Interviewer: The target is an SRPBCC family protein from Mycobacterium.

Its sequence: MPNGVRVEQSRTLPVTPEQAFRGIIEMDVPTMFRRRYGPIPPILNVSGRDSGDWRGTAGQTRVLELGPWGSIRETVVSVDEPHAWVYRITDFNGPLAVLLDKIEAEFLFRPAGTGTRITWRYNMFPRSRVAASALPAFGWFWRGYARQMLEELSSWLVG

The starting minibinder: SNKELIEEAVEMLDRLLKMDPKKGLENVKFFMMVFGFMPEKIKKLISKAVLKQVRKRKEEVGDLEELNELEDYLKKYMKKMGIDPDSDDN

Computed backbone of the complex, before any changes:
């Protein structure tokens, strides 16, 4: 498979790595993603959970609803609490399906002074050469969207 | 080549138009946004290809309101770029 297009966004919060890790797993996704960024819509709902309560454990999946962009499925790949949470995104049921084969995603949590640096990374695998040429622009919008989410998370965790 | 790039983009657009005709306008707006960073010549060729596919889709499934709105959007977009929507140029 060709290498993906990589993007990331980071923020340092005055919380422990354990608090940051649990915050990412337990956050109310529609609240953290209530803001649109450019063409990227808010996330409206989370559904399709395989094991009942969401715990963010390996193998668990959930479906995120993005309104005009349809839905995506997140599947947890590996967990190294409180240091890393790795998942992938598949089953695009809207226009992202023509751009993306899959996204490999991770959150990393590293001590930073008295707080924690949260890094959110995507490795986006294009469906075609044309999609590959377009993904850097999508990635630029995604970095703003991710910044907005980390701002909402900071407000929620720090108060 | 530019020709190969356009052919691949047209195939991608065709898949978008077949996914959900009721979301056609949003899907084409998404497509035009994604390719809006391409050189002006490529954007003009893509817009012509998009309009052609919308008209073909209307022949296949009829004059759905969503497809009519999409065609009107594309005509306005092309007019702003100085392209005659009814031209048969290649």
């Amino acid at each position: 498979m060709p290498n993906g297009v990589r993007v990331e966004q980071s923020r340092t919060l005055p919380v422990t790595p354990e608090q940051a890790f649990r915050g990412i797993i337990e956050m109310d996704v529609p609240t953290m993603f209530r803001r649109r960024y450019g063409p990227i819509p808010p996330i409206l709902n989370v559904s399709g959970r395989d094991s009942g309560d969401w715990r963010g454990t390996a193998g668990q999946t959930r479906v995120l609803e993005l309104g005009p962009w349809g839905s995506i499925r997140e599947t947890v790949v590996s967990v190294d609490e409180p240091h890393a949470w790795v998942y992938r995104i598949t089953d695009f049921n809207g226009p992202l399906a023509v751009l993306l084969d899959k996204i490999e995603a991770e959150f990393l949590f590293r001590p930073a002074g008295t707080g924690t640096r949260i890094t959110w990374r995507y490795n986006m695998f294009p469906r075609s050469r044309v999609a590959a040429s377009a993904l850097p622009a999508f990635g630029w919008f995604w970095r703003g969207y991710a910044r907005q989410m980390l701002e909402e998370l900071s407000s929620w965790l720090v108060g | 080549s530019n020709k190969e790039l356009i052919e691949e983009a047209v195939e991608m657009l065709d898949r978008l138009l077949k996914m959900d005709p009721k979301k056609g306008l949003e899907n084409v707006k998404f497509f035009m946004m994604v390719f809006g960073f391409m050189p002006e010549k490529i954007k003009k060729l893509i817009s012509k290809a998009v309009l052609k596919q919308v008209r073909k889709r209307k022949e296949e499934v009829g004059d759905l309101e969503e497809l009519n709105e999409l065609e009107d959007y594309l005509k306005k977009y092309m007019k702003k770029m100085g392209i005659d929507p009814d031209s048969d140029d290649n």

Designer: All structures and binding effects here are computed predictions, with none measured in a laboratory.

Interviewer: Suppose the binder carries M12G, L16K and F37M. Is it predicted to bind more poorly?

Designer: Yes, more poorly, with no reliable placement on the target. On helix 1, M12 originally touches target V98 and V130, and L16 touches P95 and V98. On helix 2, F37 meets target A137 and F141. Glycine removes a side chain and lysine brings charge to a nonpolar patch, so either could hurt. The starting design remains the current lead.

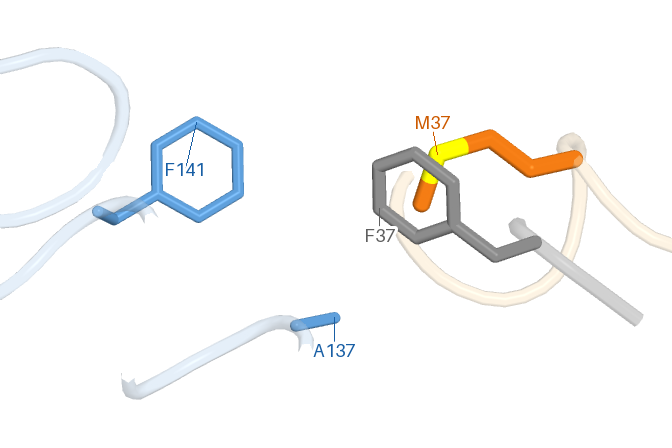
F37M beside target A137 and F141, with the mutant laid onto the earlier pose, the old side chain gray, the new orange and target residues blue. These views use one predicted model apiece and draw its polar contacts as dashes; the text counts only contacts that most of the models share.

Interviewer: Do E4Y and F30V give better predicted affinity than the current lead has?

Designer: No, poorer, and the pose becomes uncertain. Binder E4 only grazes target R129, but F30, on helix 2, nestles against target W69, P95, L96 and L99. Valine is probably too short to span them, though its effect isn't isolated.

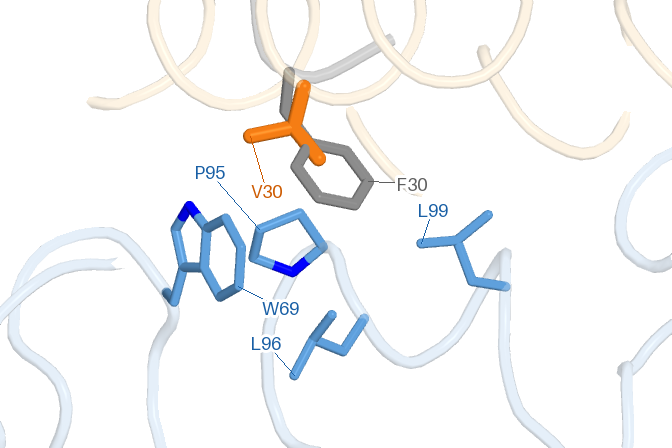
F30V with target W69, P95, L96 and L99.

Interviewer: Do G24A, V34L and F37M tighten or loosen the modelled complex?

Designer: They tighten it, and this mutant becomes the current lead. All sit on helix 2. V34 touches target L99, whereas the longer leucine reaches A134, A137 and F138. M37 keeps target A137 but loses F141. Position 24 makes no steady contact either way, though alanine may steady the helix. Elsewhere, binder R15 gains target V98, N27 gains P95, and F30 trades P95 for P39. The credit belongs to the trio.

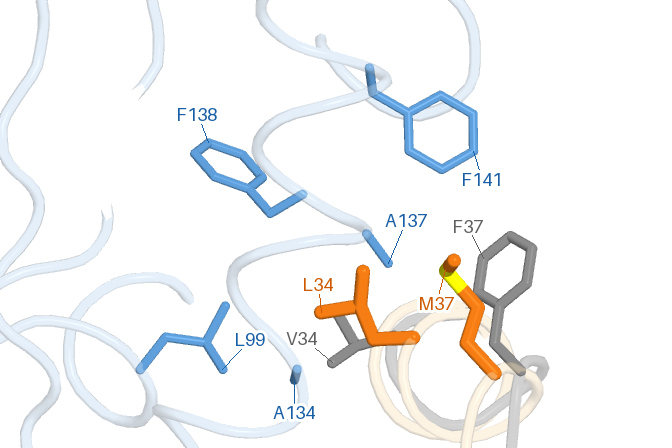
V34L and F37M with target L99, A134, A137, F138 and F141.

Interviewer: Are R55K and E69L predicted to be favourable for binding?

Designer: Yes, favourable, so both join the current lead. These binder positions, on helices 3 and 4, have no steady target contact before or after. Binder F30 regains target P95, but the contacts don't explain how the mutations help.

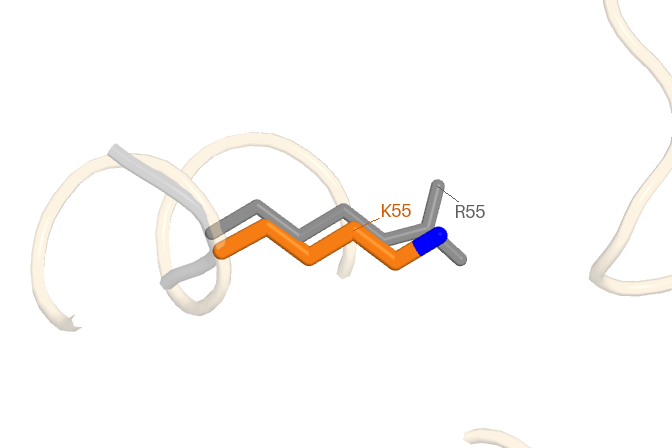
R55K, with no target residue near enough to draw.

Interviewer: What happens to binding if we go with R15V and M19R?

Designer: It is predicted to get much weaker, with no trustworthy pose. On helix 1, R15 lies against target V98 and near the like-charged R127, while M19 covers G94 and P95. Valine would remove that repulsion but may lose the packing, and arginine at 19 puts charge on a nonpolar contact. The current lead stays.

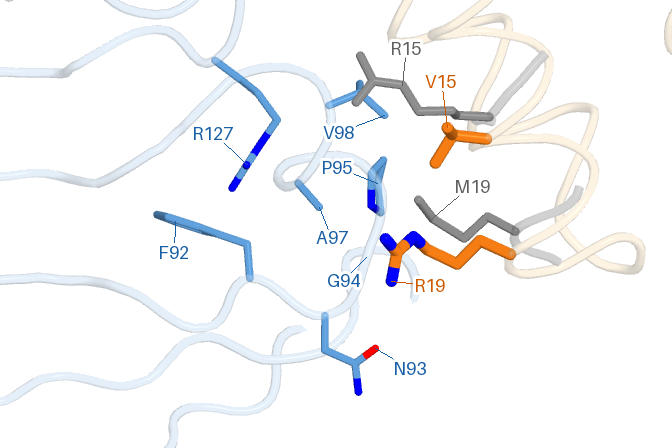
R15V and M19R with target residues including G94, P95, V98 and R127.

Interviewer: Which way does predicted affinity move with E4Y, F30I and F35M?

Designer: Sharply downward, and the binder finds no clear position. In the current lead, E4 forms a salt bridge with target R129, F30 touches P39, W69, P95, L99 and F138, and F35 touches V130 and A134. Tyrosine gives up the charge, and helix 2 loses two aromatic rings. Isoleucine, like valine, may not fill the space at 30, but E4Y accompanies both.

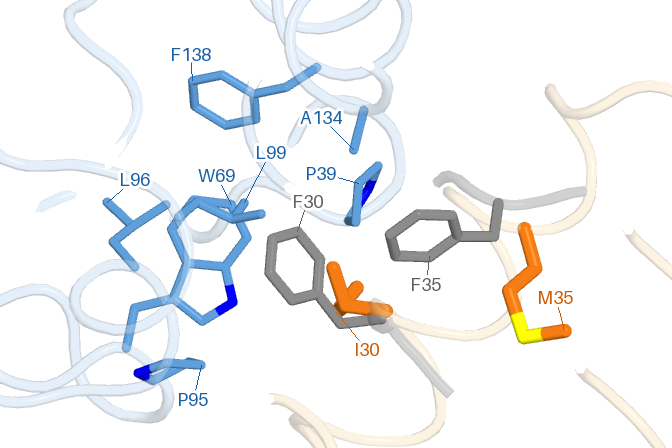
F30I and F35M, laid onto the earlier pose, with target residues including W69, P95, L99 and A134.

Interviewer: Suppose E8P and M38L are present. Do you expect a poorer binder?

Designer: Yes, far poorer, without a dependable pose. Binder E8 forms a salt bridge with target R129, rests against V130 and hydrogen-bonds to its backbone. Proline can supply neither polar interaction and may kink helix 1. M38, in a binder loop, touches target S133, and leucine's part in the loss is unknown.

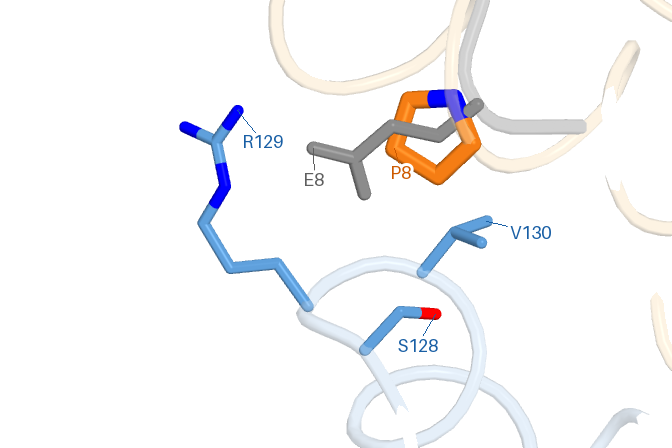
E8P, laid onto the earlier pose, with target S128, R129 and V130.

Interviewer: Do E8R and E26K improve on the current lead's affinity?

Designer: No, predicted affinity is much poorer, and the docking is unresolved. Both reverse a charge. Arginine at binder position 8 would face target R129, plausibly replacing attraction with repulsion. E26, on helix 2, leans on target P68, a contact lysine might also disturb.

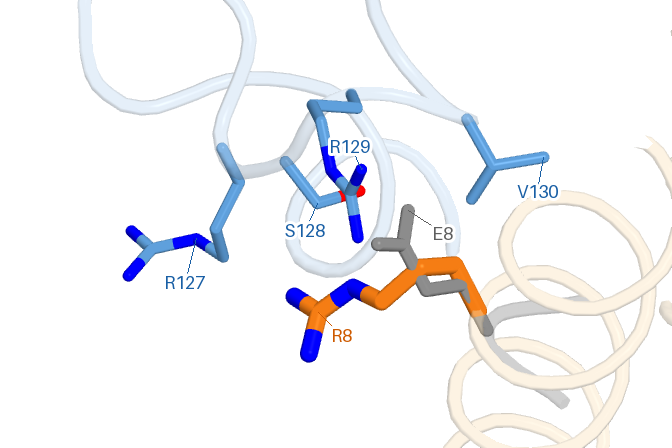
E8R, laid onto the earlier pose, with target R127, S128, R129 and V130.

Interviewer: In the model, do E26L and F30H tighten or loosen the complex?

Designer: They loosen it greatly, leaving no credible arrangement. Binder E26 ordinarily meets target P68, and F30 sits among nonpolar residues including W69, P95 and L99. Histidine keeps a ring but is smaller and more polar, which probably suits that hollow badly. Leucine may contribute too.

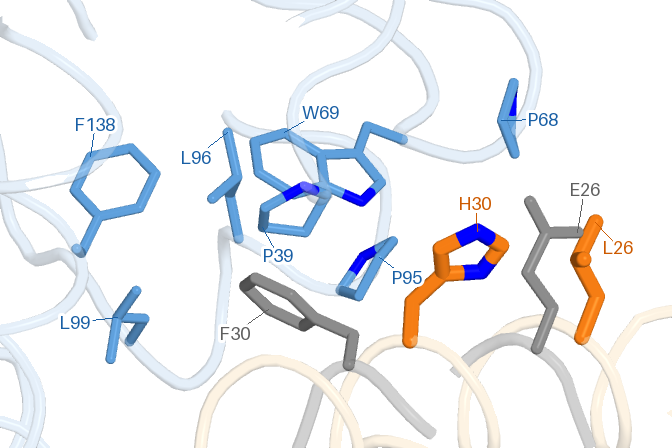
E26L and F30H with target residues including P68, W69, P95 and L99.

Interviewer: Could you say whether M33E and V50A are favourable?

Designer: They are predicted to be unfavourable. M33, on helix 2, touches target P39 and F141, while glutamate keeps only P39. A carboxylate is likely a poor partner for that aromatic surface. Binder position 50, on helix 3, has no steady target contact with either side chain, though alanine could affect the fold.

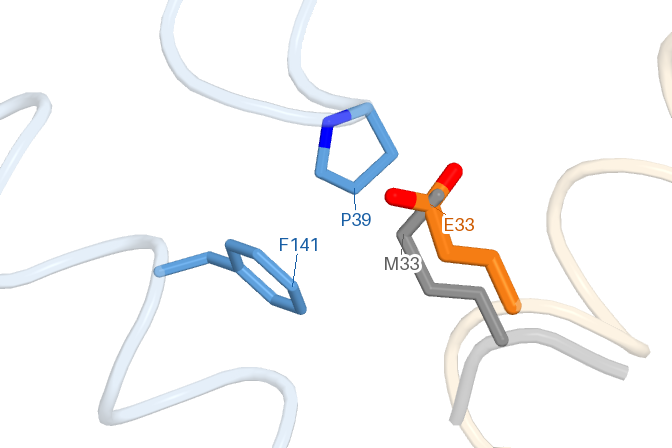
M33E with target P39 and F141.

Interviewer: What happens if we go with L16M and E26M?

Designer: Computed binding gets far weaker, and the placement is doubtful. Binder L16 fits against target P95 and V98, and E26 against P68. Methionine keeps position 16 hydrophobic, so leucine's shape may matter, or the loss may come from position 26. The old contacts don't settle it.

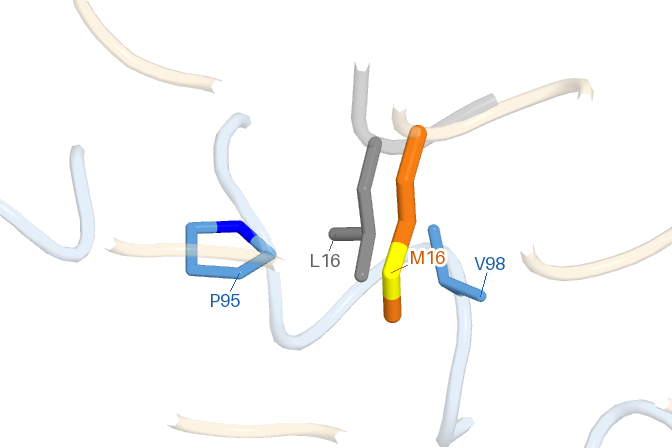
L16M with target P95 and V98.

Interviewer: Where does affinity go with L5R, M19A and N27Q?

Designer: Steeply downward in the prediction, with no firm pose. Binder L5 touches target V130, M19 touches G94 and P95, and N27 touches P95. Arginine brings positive charge near target R129, alanine shortens a nonpolar contact, and glutamine lengthens a side chain already against the target. Any of these could be responsible.

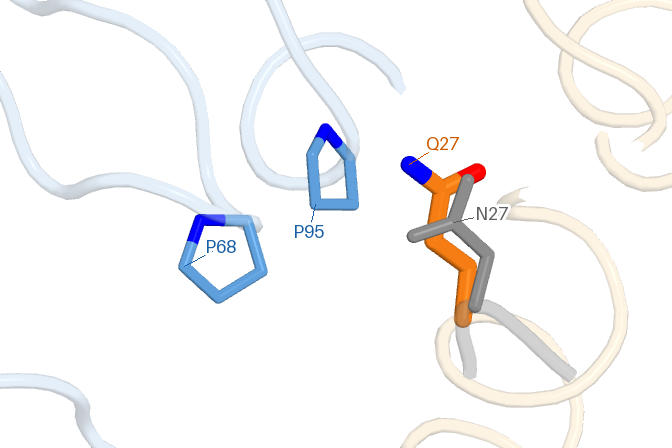
N27Q with target P68 and P95.

Interviewer: Suppose we have A9R, L16V and L34I. Is the binder expected to be poorer?

Designer: Yes, considerably, and it has no convincing placement. Binder A9 just brushes target V130, so arginine may crowd that spot. L16 meets target P95 and V98, while L34 meets L99, A134, A137 and F138. Valine and isoleucine branch close to the backbone and may fit those surfaces less well than leucine.

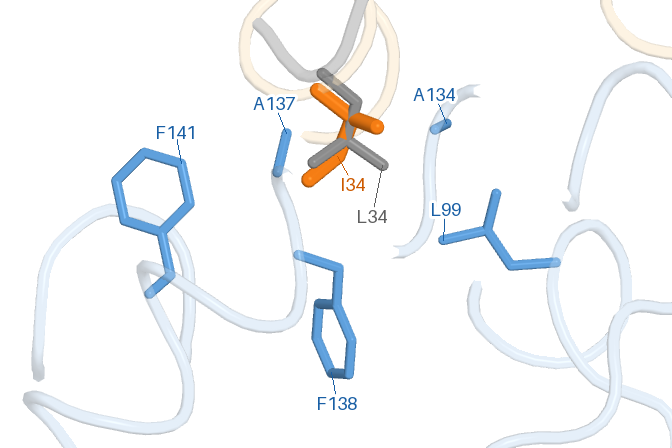
L34I with target L99, A134, A137, F138 and F141.

Interviewer: Do M32I and M33F give better affinity than the current lead has?

Designer: Yes, far better predicted affinity, and this mutant becomes the current lead. Binder position 32 has no steady target contact before or after. F33 keeps methionine's contacts with target P39 and F141 and adds W69 and F138. A ring among aromatic neighbours is the likely explanation, although M32I comes with it. Elsewhere, binder L5 gains target R129, E8 gains S128, and M12 moves from V130 to A131, while N27 loses P95 and F30 loses P39.

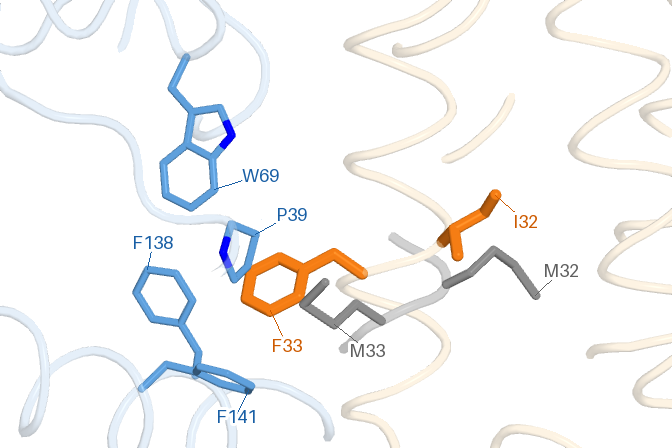
M32I and M33F with target P39, W69, F138 and F141.

Interviewer: Do L16D and F30Q tighten or loosen the computed complex?

Designer: They loosen it severely, and no pose can be trusted. Binder L16 and F30 both touch target P95 and V98, with F30 also reaching W69 and L96. Aspartate and glutamine would be costly to bury there, which probably undermines this shared hydrophobic patch.

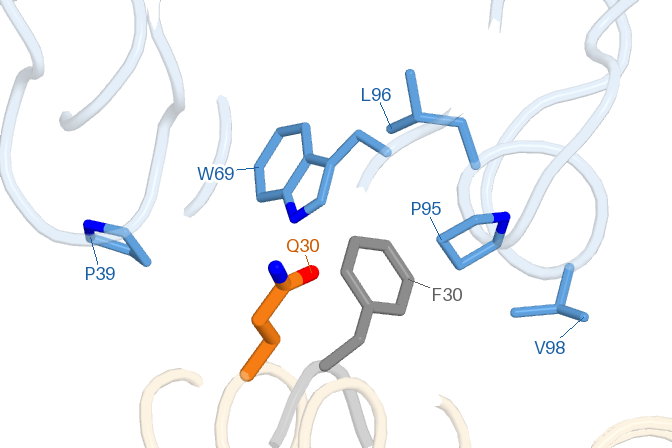
F30Q, laid onto the earlier pose, with target P39, W69, P95, L96 and V98.

Interviewer: Are M12A, M37N and I42K favourable in the prediction?

Designer: No, strongly unfavourable, and the binder shifts. A12 keeps target V98 but loses A131. M37 lies across target A134, A137, F138 and F141, whereas the shorter, polar asparagine holds no steady contact. On helix 3, I42 skims target V130 and S133, and lysine loses even that. Binder N27 and F31 gain target P95, and F30 gains P39. However, E4's packing and E8's salt bridge with target R129 disappear, as does binder K23's hydrogen bond to the backbone of target G67. Lost nonpolar packing plausibly drives the shift.

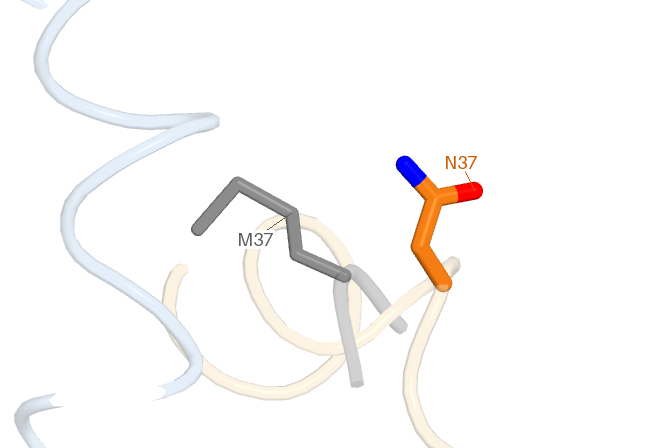
M37N, with the old binder laid onto the new pose and no target residue near enough to draw.

Interviewer: What happens to binding with E4A and I42A?

Designer: Nothing much; it is predicted to stay roughly unchanged, so the current lead stands. Binder E4 has packing and a salt bridge with target R129, while alanine only grazes it. A42 retains a faint contact with target S133 and loses V130. Both positions appear peripheral, and that salt bridge seems dispensable.

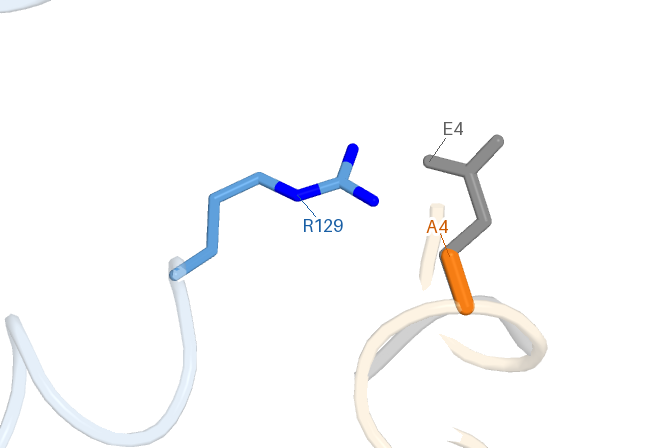
E4A with target R129.

Interviewer: Which design is best overall?

Designer: The mutant that adds M32I and M33F to G24A, V34L, F37M, R55K and E69L. It has a confidently modelled interface and is predicted to bind far better than the starting design.

Its sequence: SNKELIEEAVEMLDRLLKMDPKKALENVKFFIFLFGMMPEKIKKLISKAVLKQVKKRKEEVGDLEELNLLEDYLKKYMKKMGIDPDSDDN

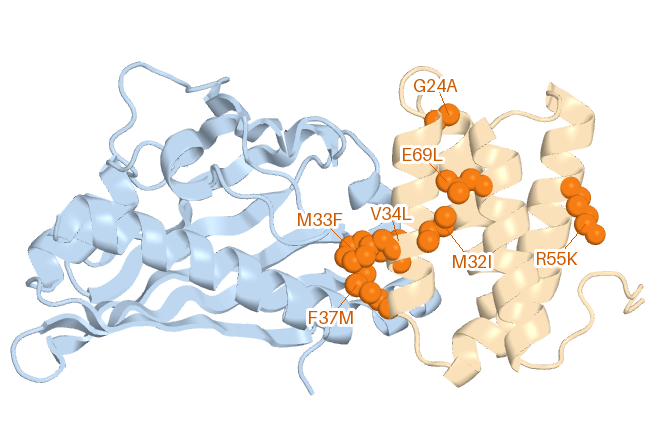
The whole final complex, with the target pale blue, the binder pale orange and side chains that differ from the start as orange spheres.

Interviewer: What does this target want from a binder?

Designer: The predictions favour a broad hydrophobic face across two helices, though combined mutations make each position's role an inference. On helix 2, they favour phenylalanine at 30 against target W69, P95, L96 and V98, and at 33 against P39, W69, F138 and F141. Leucine at 34 meets target L99, and methionine at 37 covers A134, A137, F138 and F141.

On helix 1, they favour keeping L5, M12, L16 and M19 along target V130, A131, V98, P95 and G94. Binder E8 supplies a negative charge for target R129 and hydrogen bonds to the backbone of R129 and V130. At the edge, binder K23 bonds to target G67's backbone, and E26 rests on P68; every mutant replacing E26 fares much worse.

The predictions argue against polar or smaller side chains in the hydrophobic face, proline or positive charge at binder position 8, and assuming that similar hydrophobic residues are interchangeable. Binder positions 4 and 42 appear to tolerate alanine.